The target was a TatD-related deoxyribonuclease from Atopobiaceae.

Target sequence: MSKKKHHLPAEEVEALSFSDGQLFHDIYGTPRSAPRVLAPVADTHGHLGSLHEHNAAESLARAAAAGVRMLIAPVDIAAEFPRKWADITTFKGWFESTLSEARQALIKLAAADLCVSCDLPAEYLFEHTYFMVGAHPYSAPDYNQEAEQRLFELLEHPLCVGVGEIGLDFGPYCEVSEEVQRKVFERQLSIAHEYNQRVELHLRDGADDTHAHDLALEILNRMGVPKAGCDLHCYTDGPEVMKPFADLGCFVAFGGAATFKRSDDIRAAMISCPEAQLLSETDFPYMAPEPLRGGECTPAMVVHTVERLAELRWQQLDIPKEKTYTILWENAQHFVGLA

Starting binder: MSRRIQKILEELREILEKIKSSDHGSEDRRKAFKEAEEFYEEAKDKDADPSDVLKLIRKMISIIEDFFDDDDDDVEEIIESLYDLLDAFRRMRR

Predicted complex (target, then binder):
């Protein structure tokens, strides 16, 4: 009699926490131990407005319970208006309401003893949930004067920490021409320079190709790396492609892909990255880390990625895990201008 | 949008062909793979709704993981490819 595995709805998976006291379950409902976080954890890139299977406020509360103390949420001022939010006033209201609701959801999790020990209180996350504004390469054709006006207006917001996600995508799923992408990337990079804003870059190539990375390097060498900082978000290539960006002083962010069985090149890049330039992220709702793979990723899951990065540096470089946790946290604070 | 979904479906087709060519398992495994193939053909014949594509990929993962064997590295590689495709599909819906 064969045992059939069934993916559970995300709501059913999350409800299991209140039955068994475990924060994480895989897509089959099997509990998976929460890492004991050794410092506050940052998620430097996650799409808070793009969850399909999870509630944003509840996901933030669970992230706080798991030890997350910072999130940077990119907002696409071209693609998400008016599709997701009618205007920037609607977006701001949604952002504030989401944080308020997350504070309420945390009370329930705390009452159920689901919060891990952490040096910073769980509520710290709701005061350090930031956003960035930009047009992703997929939305570059829609970057017009109205989109740019939204970008300028949101840059003035105290929780806006930069221009992003911007860049180049020459992968198999992008239909936007190189010329359109380059024009919009350069325009947004010039705005970041003019307004002393940090950037988060999206760079993707197809198999056996480095053209997006090569072009981005040419642009960065010509226009300069923004003084406020530059993050190579969700890095998924090898150490040799990374090295010129690291040499320019860019941060390099590693997400759930670093935990995947086939990602030896990503892990090699992480090992070779200067430790002052390492960041951690989820890129949620995408790329849930092992052992939670297959489900919709949430910001709480970044703790599994950080534990894996810390374990890898301990195993290969003999660096204590606590030091890696601390460096990732300090680097994130430095990236957003808190340290 | 529909071109991105068509690209996802093309990659899924390639994975299905790999499963078919490597399937030497039980009658239950063969029936499960045939059910997944029929669901794929039905989804492909329509303008695929994004939620149907997600269900198809998840169903295929579920079927193959029920038959996962520790000494079958080809099955593990197929599962990894399906998870990669699921992640790519989620990015298409952003």
């Amino acid at each position: 009699m064969s045992k059939k595995k069934h993916h559970l709805p995300a709501e059913e998976v999350e409800a299991l926490s209140f039955s068994d006291g475990q924060l994480f379950h895989d897509i089959y409902g099997t509990p998976r131990s929460a890492p004991r976080v050794l410092a506050p954890v940052a998620d430097t890139h996650g799409h808070l407005g793009s969850l399909h299977e999870h509630n944003a406020a509840e996901s933030l509360a669970r992230a706080a319970a798991a030890g997350v103390r910072m999130l940077i949420a990119p907002v696409d001022i071209a693609a998400e208006f008016p599709r997701k939010w009618a205007d920037i006033t609607t977006f701001k209201g949604w952002f504030e309401s989401t944080l308020s609701e997350a504070r309420q959801a945390l009370i329930k999790l705390a009452a159920a003893d689901l919060c891990v020990s952490c040096d910073l209180p769980a509520e710290y996350l709701f005061e350090h949930t930031y956003f960035m504004v930009g047009a992703h390469p997929y939305s570059a054709p829609d970057y017009n004067q109205e989109a740019e006006q939204r970008l300028f207006e949101l840059l003035e917001h105290p929780l806006c920490v930069g221009v992003g996600e911007i860049g180049l995508d020459f992968g198999p799923y992008c239909e936007v021409s190189e010329e359109v992408q380059r024009k919009v990337f350069e325009r947004q990079l010039s705005i970041a320079h003019e307004y002393n804003q940090r950037v988060e870059l999206h760079l993707r190539d197809g198999a056996d190709d480095t053209h997006a990375h090569d072009l981005a390097l040419e642009i960065l060498n010509r226009m300069g790396v923004p003084k406020a900082g530059c993050d190579l978000h969700c890095y998924t290539d090898g150490p040799e492609v990374m090295k010129p960006f690291a040499d320019l002083g860019c941060f390099v962010a590693f997400g759930g892909a670093a935990t995947f069985k086939r990602s030896d090149d990503i892990r090699a890049a992480m090992i070779s990255c200067p430790e002052a330039q390492l960041l951690s992220e989820t890129d949620f709702p995408y790329m849930a880390p092992e052992p939670l793979r297959g489900g919709e990723c949430t910001p709480a899951m970044v703790v599994h990625t950080v534990e894996r990065l810390a374990e890898l540096r301990w195993q290969q470089l003999d660096i204590p895990k606590e030091k890696t946790y601390t460096i990732l946290w300090e680097n994130a604070q430095h990236f957003v201008g808190l340290a | 949008m529909s071109r991105r979904i068509q690209k996802i479906l093309e990659e899924l087709r390639e994975i299905l062909e790999k499963i078919k060519s490597s399937d030497h398992g039980s009658e239950d495994r063969r029936k499960a793979f045939k059910e997944a193939e029929e669901f794929y053909e039905e989804a492909k014949d329509k303008d695929a709704d994004p939620s149907d594509v997600l269900k198809l990929i998840r169903k295929m993962i579920s079927i193959i993981e029920d038959f996962f064997d520790d000494d079958d590295d080809d099955v593990e590689e197929i599962i990894e490819s399906l998870y990669d495709l699921l992640d790519a599909f989620r990015r298409m819906r952003r």

Nothing here was measured; every structure and every effect on binding is a prediction.

## Mutant 1

The edits were p.Ser81Asp and p.Asp87Ile, in the binder's fourth helix. Ser81 had hydrogen-bonded to target Arg262, while Asp87 had engaged target Met287 and Arg293. Given these edits, the binder was predicted to bind about as well as before, and the starting design remained the baseline. Asp81 formed a salt bridge with Arg262, and Ile87 lay against target Phe260 and Met287. Nonpolar contact may have compensated for the polar bonds lost at 87.

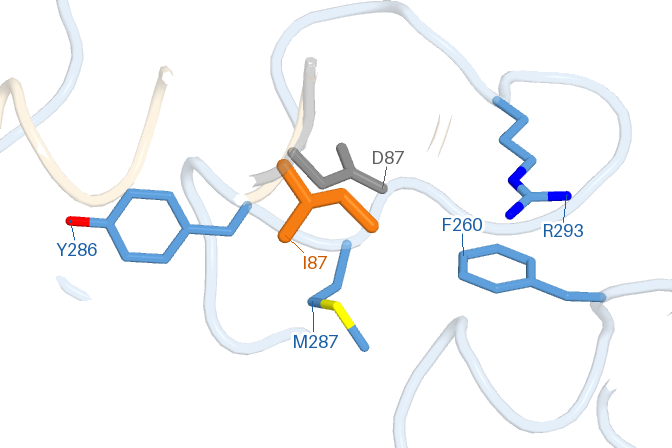
The p.Asp87Ile edit by target Phe260, Tyr286, Met287 and Arg293, with the old side chain gray, the new one orange and target residues blue. These views use one predicted model apiece and draw its polar contacts as dashes; some don't hold up in repeat predictions, and the text doesn't count them.

## Mutant 2

This mutant combined p.Glu11Asp, p.Tyr83Ile, p.Leu86Lys and p.Arg94Lys. Binder Glu11 had bonded to target Tyr173, Tyr83 and Leu86 had covered target Gly294, and the terminal Arg94 had reached target Arg83, His136, Tyr138 and Glu165. The predicted consequence was greatly weakened binding, and the baseline stood. No reliable bound arrangement emerged, so the loss could not be traced to particular contacts.

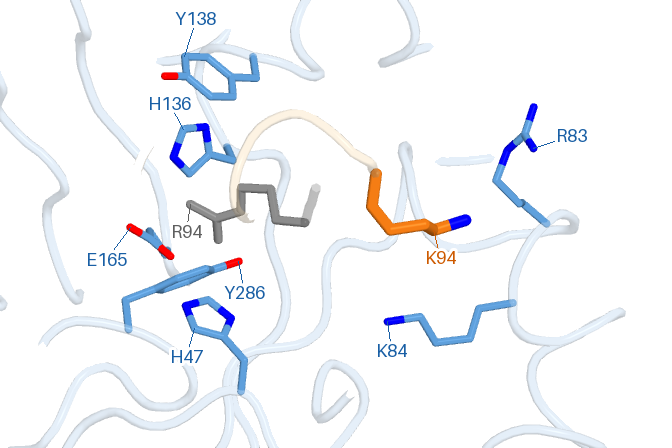
The p.Arg94Lys edit, with target residues including Arg83, His136, Tyr138 and Glu165.

## Mutant 3

The edits were p.Glu65Tyr, in helix 3, and p.Phe89Ile, in helix 4. Glu65 had hydrogen-bonded to target Tyr28; Phe89 had no persistent target contact. The modelled interaction benefited, and this mutant became the baseline. Tyr65 rested against target Lys4, His6 and Tyr28, while Ile89 stayed out of the interface. The broad ring may have helped seat the target's N-terminal segment, though an indirect effect of Ile89 remained possible.

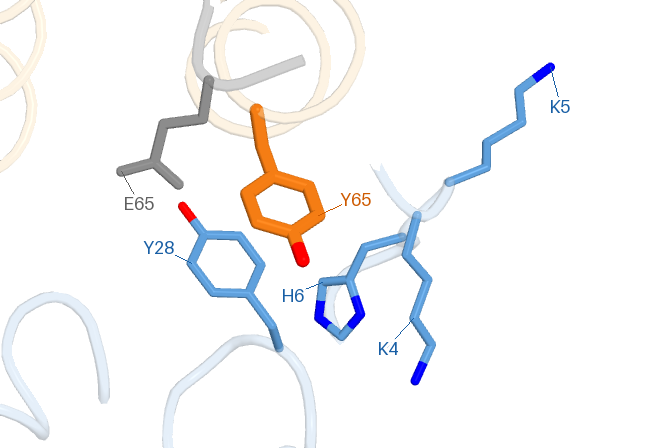
The p.Glu65Tyr edit beside target Lys4, Lys5, His6 and Tyr28.

## Mutant 4

Here p.Arg4Lys, p.Arg58Asp, p.Asp66Gln and p.Glu80Ile came together. On the target, binder Arg4 had touched Tyr173 and Glu175, Arg58 had engaged Leu8, Pro9 and Glu53, Asp66 had bonded to the His6 backbone, and Glu80 had met Arg262 and paired with Arg293. The edits were expected to lower affinity and were dropped. Binder Lys4 kept the old contacts, Asp58 turned to target His7, and Gln66 disengaged. Ile80 still touched Arg262 but could not form a salt bridge. The polar bonds lost at 66 and 80 were plausible causes.

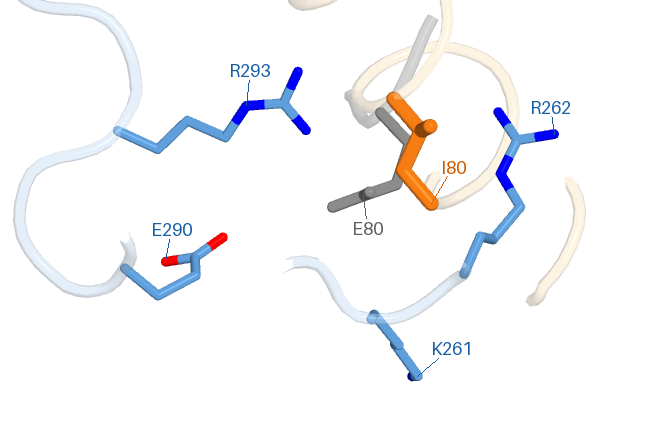
The p.Glu80Ile edit among target Lys261, Arg262, Glu290 and Arg293.

## Mutant 5

The edits were p.Arg4Ser, in helix 1, and p.Asp28Arg, in helix 2. Arg4 had leaned on target Tyr173 and Glu175, and Asp28 had only grazed target Lys5. Introducing them left predicted affinity essentially unchanged, and neither was kept. Ser4 hydrogen-bonded to Glu175 and the Tyr173 backbone, while Arg28 found no partner. A small polar residue could apparently serve at position 4.

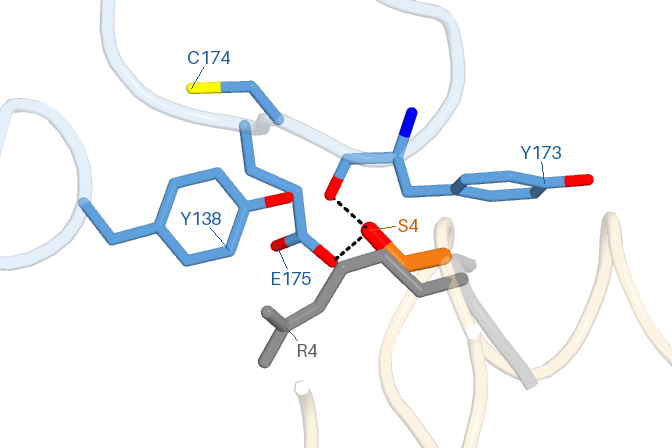
The p.Arg4Ser edit near target Tyr138, Tyr173, Cys174 and Glu175.

## Mutant 6

This mutant carried p.Arg3Asn and p.Arg90Asp. Arg3 had brushed target Glu175. Arg90, in helix 4, had paired with target Glu53, lain against Tyr286 and bonded to the backbone of Gly294 and Gly295. Under these edits, computed binding was far worse, and the baseline held. Asn3 touched Glu175, but Asp90 retained only Tyr286. Position 90 was the likelier cause, since a short acid can neither pair with glutamate nor donate hydrogen bonds to backbone carbonyls.

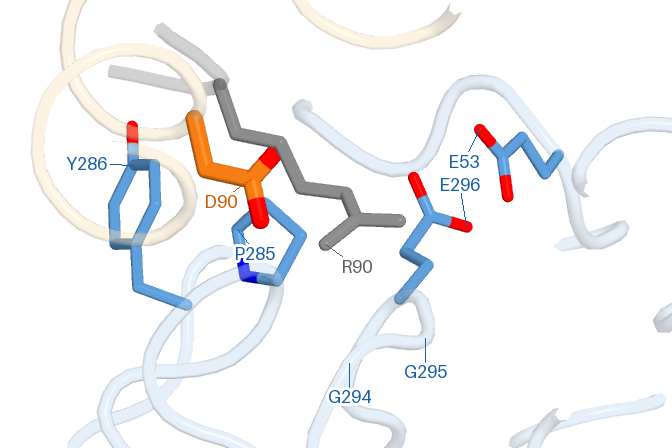
The p.Arg90Asp edit with target Glu53, Tyr286, Gly294, Gly295 and Glu296.

## Mutant 7

The edits were p.Arg4Ile, p.Lys7Asn, p.Glu76Leu and p.Arg90Phe. Binder Arg4 and Lys7 had held the target loop around Pro172 and Tyr173, Glu76 had paired with target Lys261, and Arg90 had bridged target Glu53 and the Gly294–Gly295 backbone. So edited, the binder was predicted to bind worse, and the mutant was set aside. Ile4 and Asn7 lost contact, and Leu76 only skimmed the target. Phe90 lay against target Tyr286, Gly295 and Glu296 without polar bonds, suggesting that bulk alone could not replace arginine, although the losses in helix 1 may also have mattered.

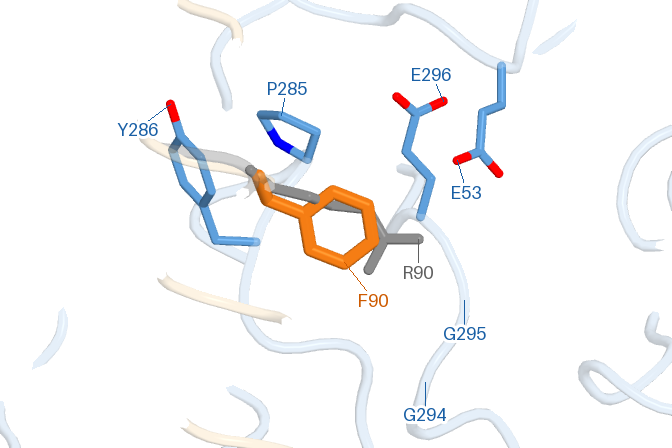
The p.Arg90Phe edit with target Glu53, Tyr286, Gly294, Gly295 and Glu296.

## Mutant 8

This mutant paired p.Asp28Gln with p.Tyr83Asp. Asp28 had been at the fringe of target Lys5, and Tyr83, in helix 4, had covered target Arg293 and Gly294. The computed consequence was weakened binding, so the baseline stayed. Gln28 made no lasting contact. Asp83 gained a salt bridge to Arg293 but left Gly294, so the ring's coverage was probably worth more than another charge pair.

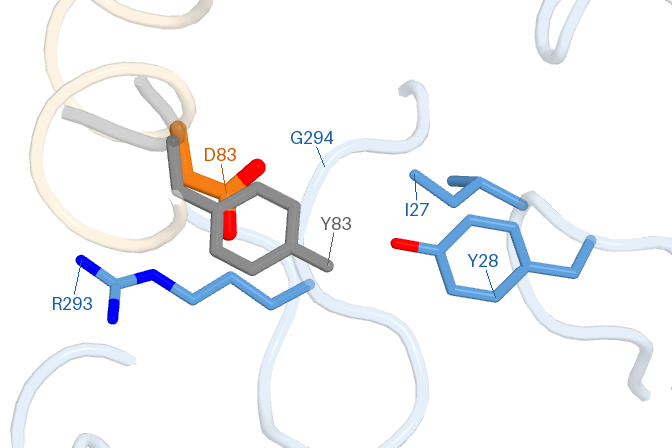
The p.Tyr83Asp edit near target Ile27, Tyr28, Arg293 and Gly294.

## Mutant 9

The edits were p.Arg4Pro and p.Asp66Asn. Arg4 had touched target Tyr173 and Glu175, and Asp66, in helix 3, had bonded to the backbone of target His6. The predicted interaction benefited, and both edits entered the baseline. Pro4 kept the same neighbors. Asn66 preserved the backbone bond, which the longer glutamine had lost, and added contact with target Lys5. That contact, or proline's rigidity near the start of helix 1, may have helped; the two were not separated.

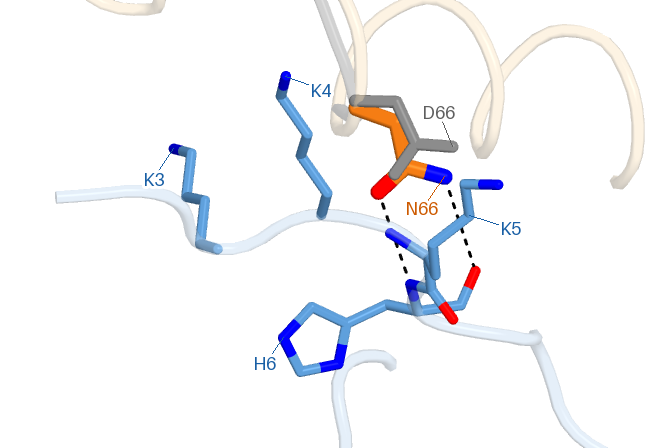
The p.Asp66Asn edit alongside target Lys3, Lys4, Lys5 and His6.

## Mutant 10

Next came p.Tyr65Ser and p.Glu76Asp. Tyr65 had rested on target His6 and Tyr28, and Glu76 had paired with target Lys261. The edits were expected to leave affinity roughly intact and were not adopted. Ser65 hydrogen-bonded to Tyr28, and Asp76 kept the salt bridge. The ring at 65 therefore seemed dispensable here, which cautioned against crediting it alone for the gain in mutant 3.

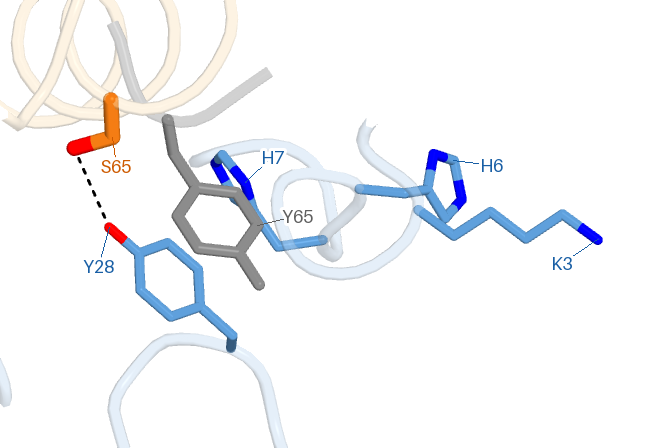
The p.Tyr65Ser edit beside target Lys3, His6, His7 and Tyr28.

## Mutant 11

This mutant combined p.Ser51Val, p.Glu76Ala, p.Glu77Lys and p.Glu80Leu. Ser51 had marginal contact with target Glu11. The binder's three glutamates had formed salt bridges with target Lys261, Arg262 and Arg293, respectively. Introducing the edits decreased predicted affinity, and they were discarded. Val51 remained peripheral, Ala76 and Lys77 disengaged, and Leu80 merely touched Arg262. Stripping acids from opposite this basic patch, while adding a positive charge, probably explained the decline.

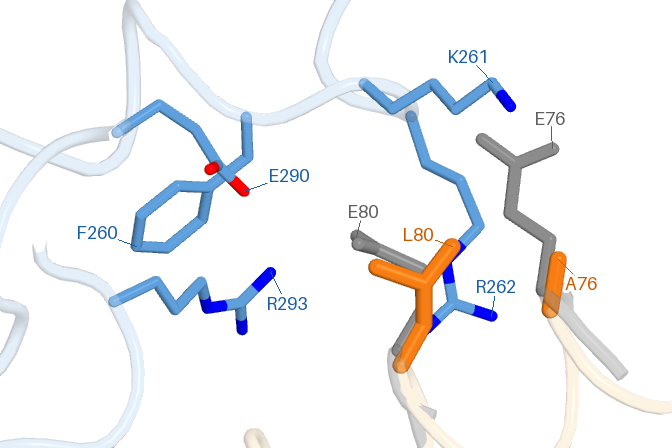
The p.Glu80Leu and p.Glu76Ala edits facing target Phe260, Lys261, Arg262, Glu290 and Arg293.

## Mutant 12

The edits were p.Lys7Leu, p.Asp84Glu, p.Arg93Lys and p.Arg94Phe. On the target, binder Lys7 had bonded to the Pro172 backbone, Asp84 had bridged Arg262 and Arg293, Arg93 had met Glu11 and His52, and Arg94 had engaged Arg83, His136 and Glu165. Under these edits, modelled binding was worse, and the baseline was retained. Leu7 touched Pro172 without bonding, and Glu84 paired only with Arg262. Lys93 sat near the like-charged target Arg83, and Phe94 scarcely reached His52. Every site lost a polar interaction, so the cost may have been shared.

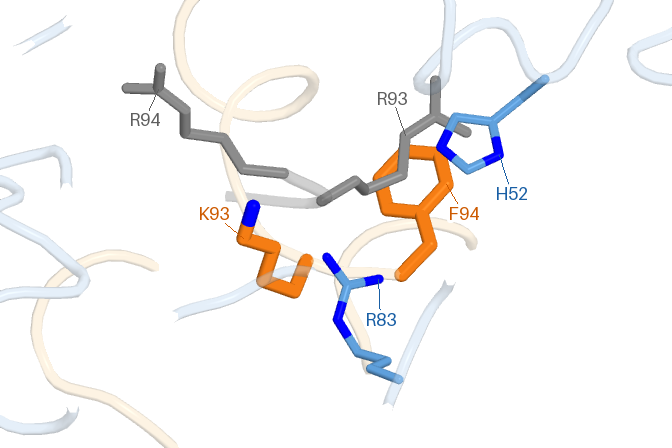
The p.Arg94Phe and p.Arg93Lys edits near target His52 and Arg83, with the old binder overlaid on the new pose.

## Mutant 13

This mutant carried p.Pro4Lys, p.Ile8Tyr, p.Glu11Ser and p.Arg94Lys. Binder Pro4, Ile8 and, faintly, Glu11 had touched target Tyr173, while Arg94 had reached target Arg83, His136 and Glu165. With these edits, the binder was predicted to bind far worse, and none was carried forward. Tyr8 still met Tyr173, but binder Lys4 loosened and Ser11 made no contact. Lys94 kept only its backbone bond to Arg83. Positive charge alone seemed insufficient at 94, though helix 1 had also lost grip.

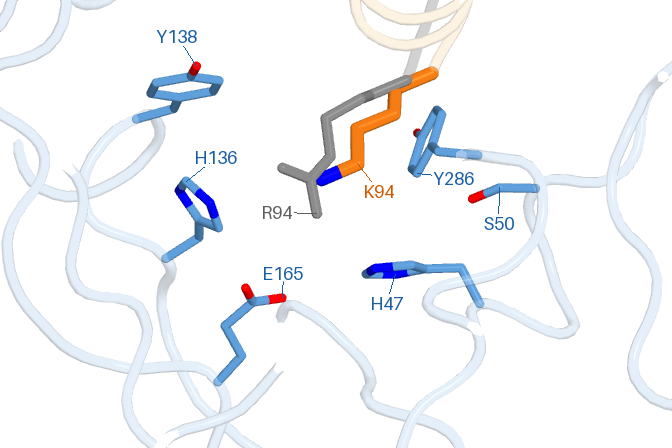
The p.Arg94Lys edit, with target residues including His136, Tyr138, Glu165 and Tyr286.

## Mutant 14

The edits were p.Lys7Ile, p.Glu80Asp, p.Arg90Lys and p.Arg94His. On the target, binder Lys7 had bonded to Pro172, Glu80 had met Lys261, Arg262 and Arg293, Arg90 had linked Glu53 with Gly294 and Gly295, and Arg94 had engaged Arg83, His136 and Glu165. The predicted consequence was weakened binding, leaving the baseline in place. Ile7 lost its hydrogen bond, while Asp80 still paired with Arg293. Lys90 gave up Glu53 and Gly294, and His94 held only Arg83, through its backbone. Arginine's ability to bond to several partners at once was probably missed.

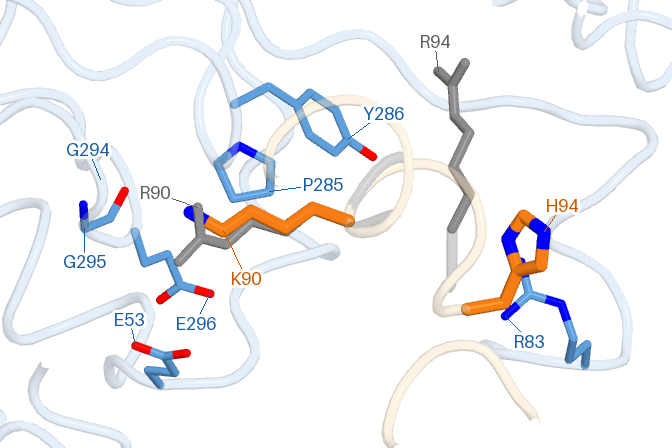
The p.Arg90Lys and p.Arg94His edits, with target residues including Glu53, Arg83, Tyr286, Gly294 and Gly295.

## Mutant 15

This mutant combined p.Glu11Arg, p.Arg58Glu, p.Ser62Asp and p.Ala88Glu. Binder Glu11 had grazed target Tyr173, and Ala88 had rested on it. In helix 3, Arg58 had engaged target Leu8, Pro9 and Glu53, and Ser62 had bonded to the target's His6 backbone. The computed interaction benefited, and all four edits joined the baseline.

Asp62 lay against target His6 and hydrogen-bonded to His7 and Tyr28. Glu58 also met His7, despite approaching the like-charged Glu53. Glu88 stayed on Tyr173, Arg11 had no stable contact, and binder Asp28 gained a salt bridge to target Lys4. The network around Asp62 was a plausible source of the gain, although no mutant isolated it.

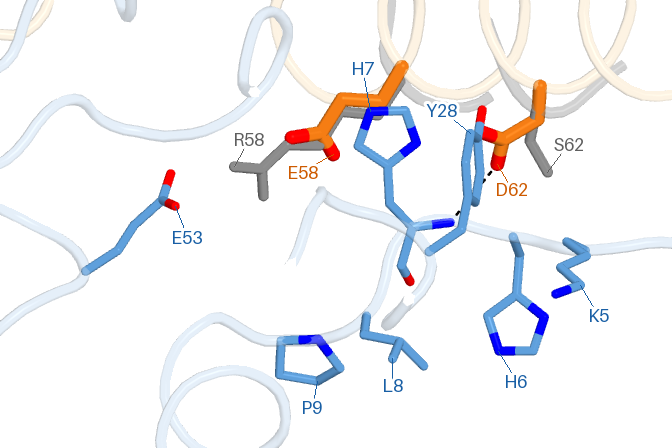
The p.Ser62Asp and p.Arg58Glu edits, with target residues including His6, His7, Tyr28 and Glu53.

## Mutant 16

The edits were p.Lys55Glu and p.Glu77Asn. Lys55 had no regular target contact, and Glu77 had formed a salt bridge with target Arg262. They were expected to leave affinity about the same and were not kept. Glu55 stayed clear of the target, and Asn77 hydrogen-bonded to Arg262. A neutral polar group apparently sufficed while the neighboring acids remained.

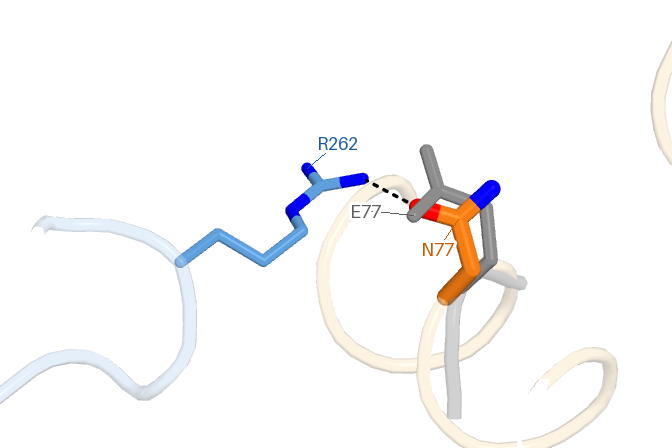
The p.Glu77Asn edit beside target Arg262.

## The final design

Mutant 15 was the best overall, with a confidently modelled interface and far better predicted binding than the start. It carried p.Arg4Pro, p.Glu11Arg, p.Arg58Glu, p.Ser62Asp, p.Glu65Tyr, p.Asp66Asn, p.Ala88Glu and p.Phe89Ile.

Final binder: MSRPIQKILERLREILEKIKSSDHGSEDRRKAFKEAEEFYEEAKDKDADPSDVLKLIEKMIDIIYNFFDDDDDDVEEIIESLYDLLDEIRRMRR

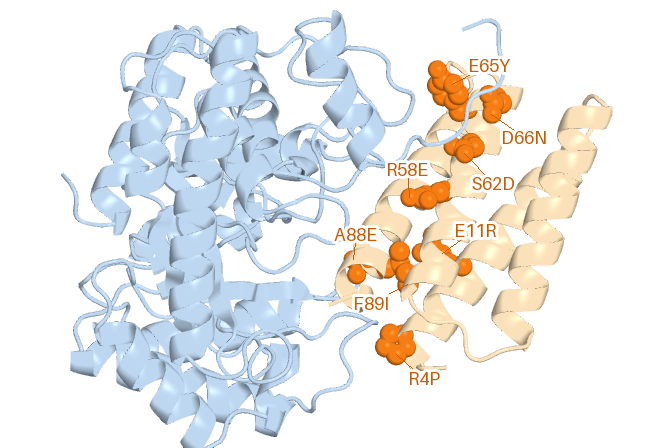
The final complex, with the target pale blue, the binder pale orange and side chains that differ from the start as orange spheres.

## What the target wanted

The predictions favored an acidic face on binder helix 4, at 76, 77, 80, 84 and 87, opposite target Lys261, Arg262 and Arg293. Asn77 and Ile87 were each tolerated, but removing several acids together fared poorly, as did both mutants with a nonpolar residue at 80. Tyrosine was preferred at 83, over target Arg293 and Gly294.

They also favored arginine at binder 90, linking target Glu53 to the Gly294–Gly295 backbone, and at 94, which finally sat by target Ser50, His52 and Tyr286. Every mutant replacing either was predicted to bind worse, even with lysine, though each carried other edits too.

Against the target's N-terminal segment and Tyr28, the best predictions came with short hydrogen-bonding side chains, binder Asp62 and Asn66, alongside tyrosine or serine at 65. Around target Pro172 and Tyr173, they favored compact Pro4 and Ile8, with Lys7 bonding to the backbone. The main thing to avoid was trading a side chain that made several polar bonds for one that only filled the space or matched the charge.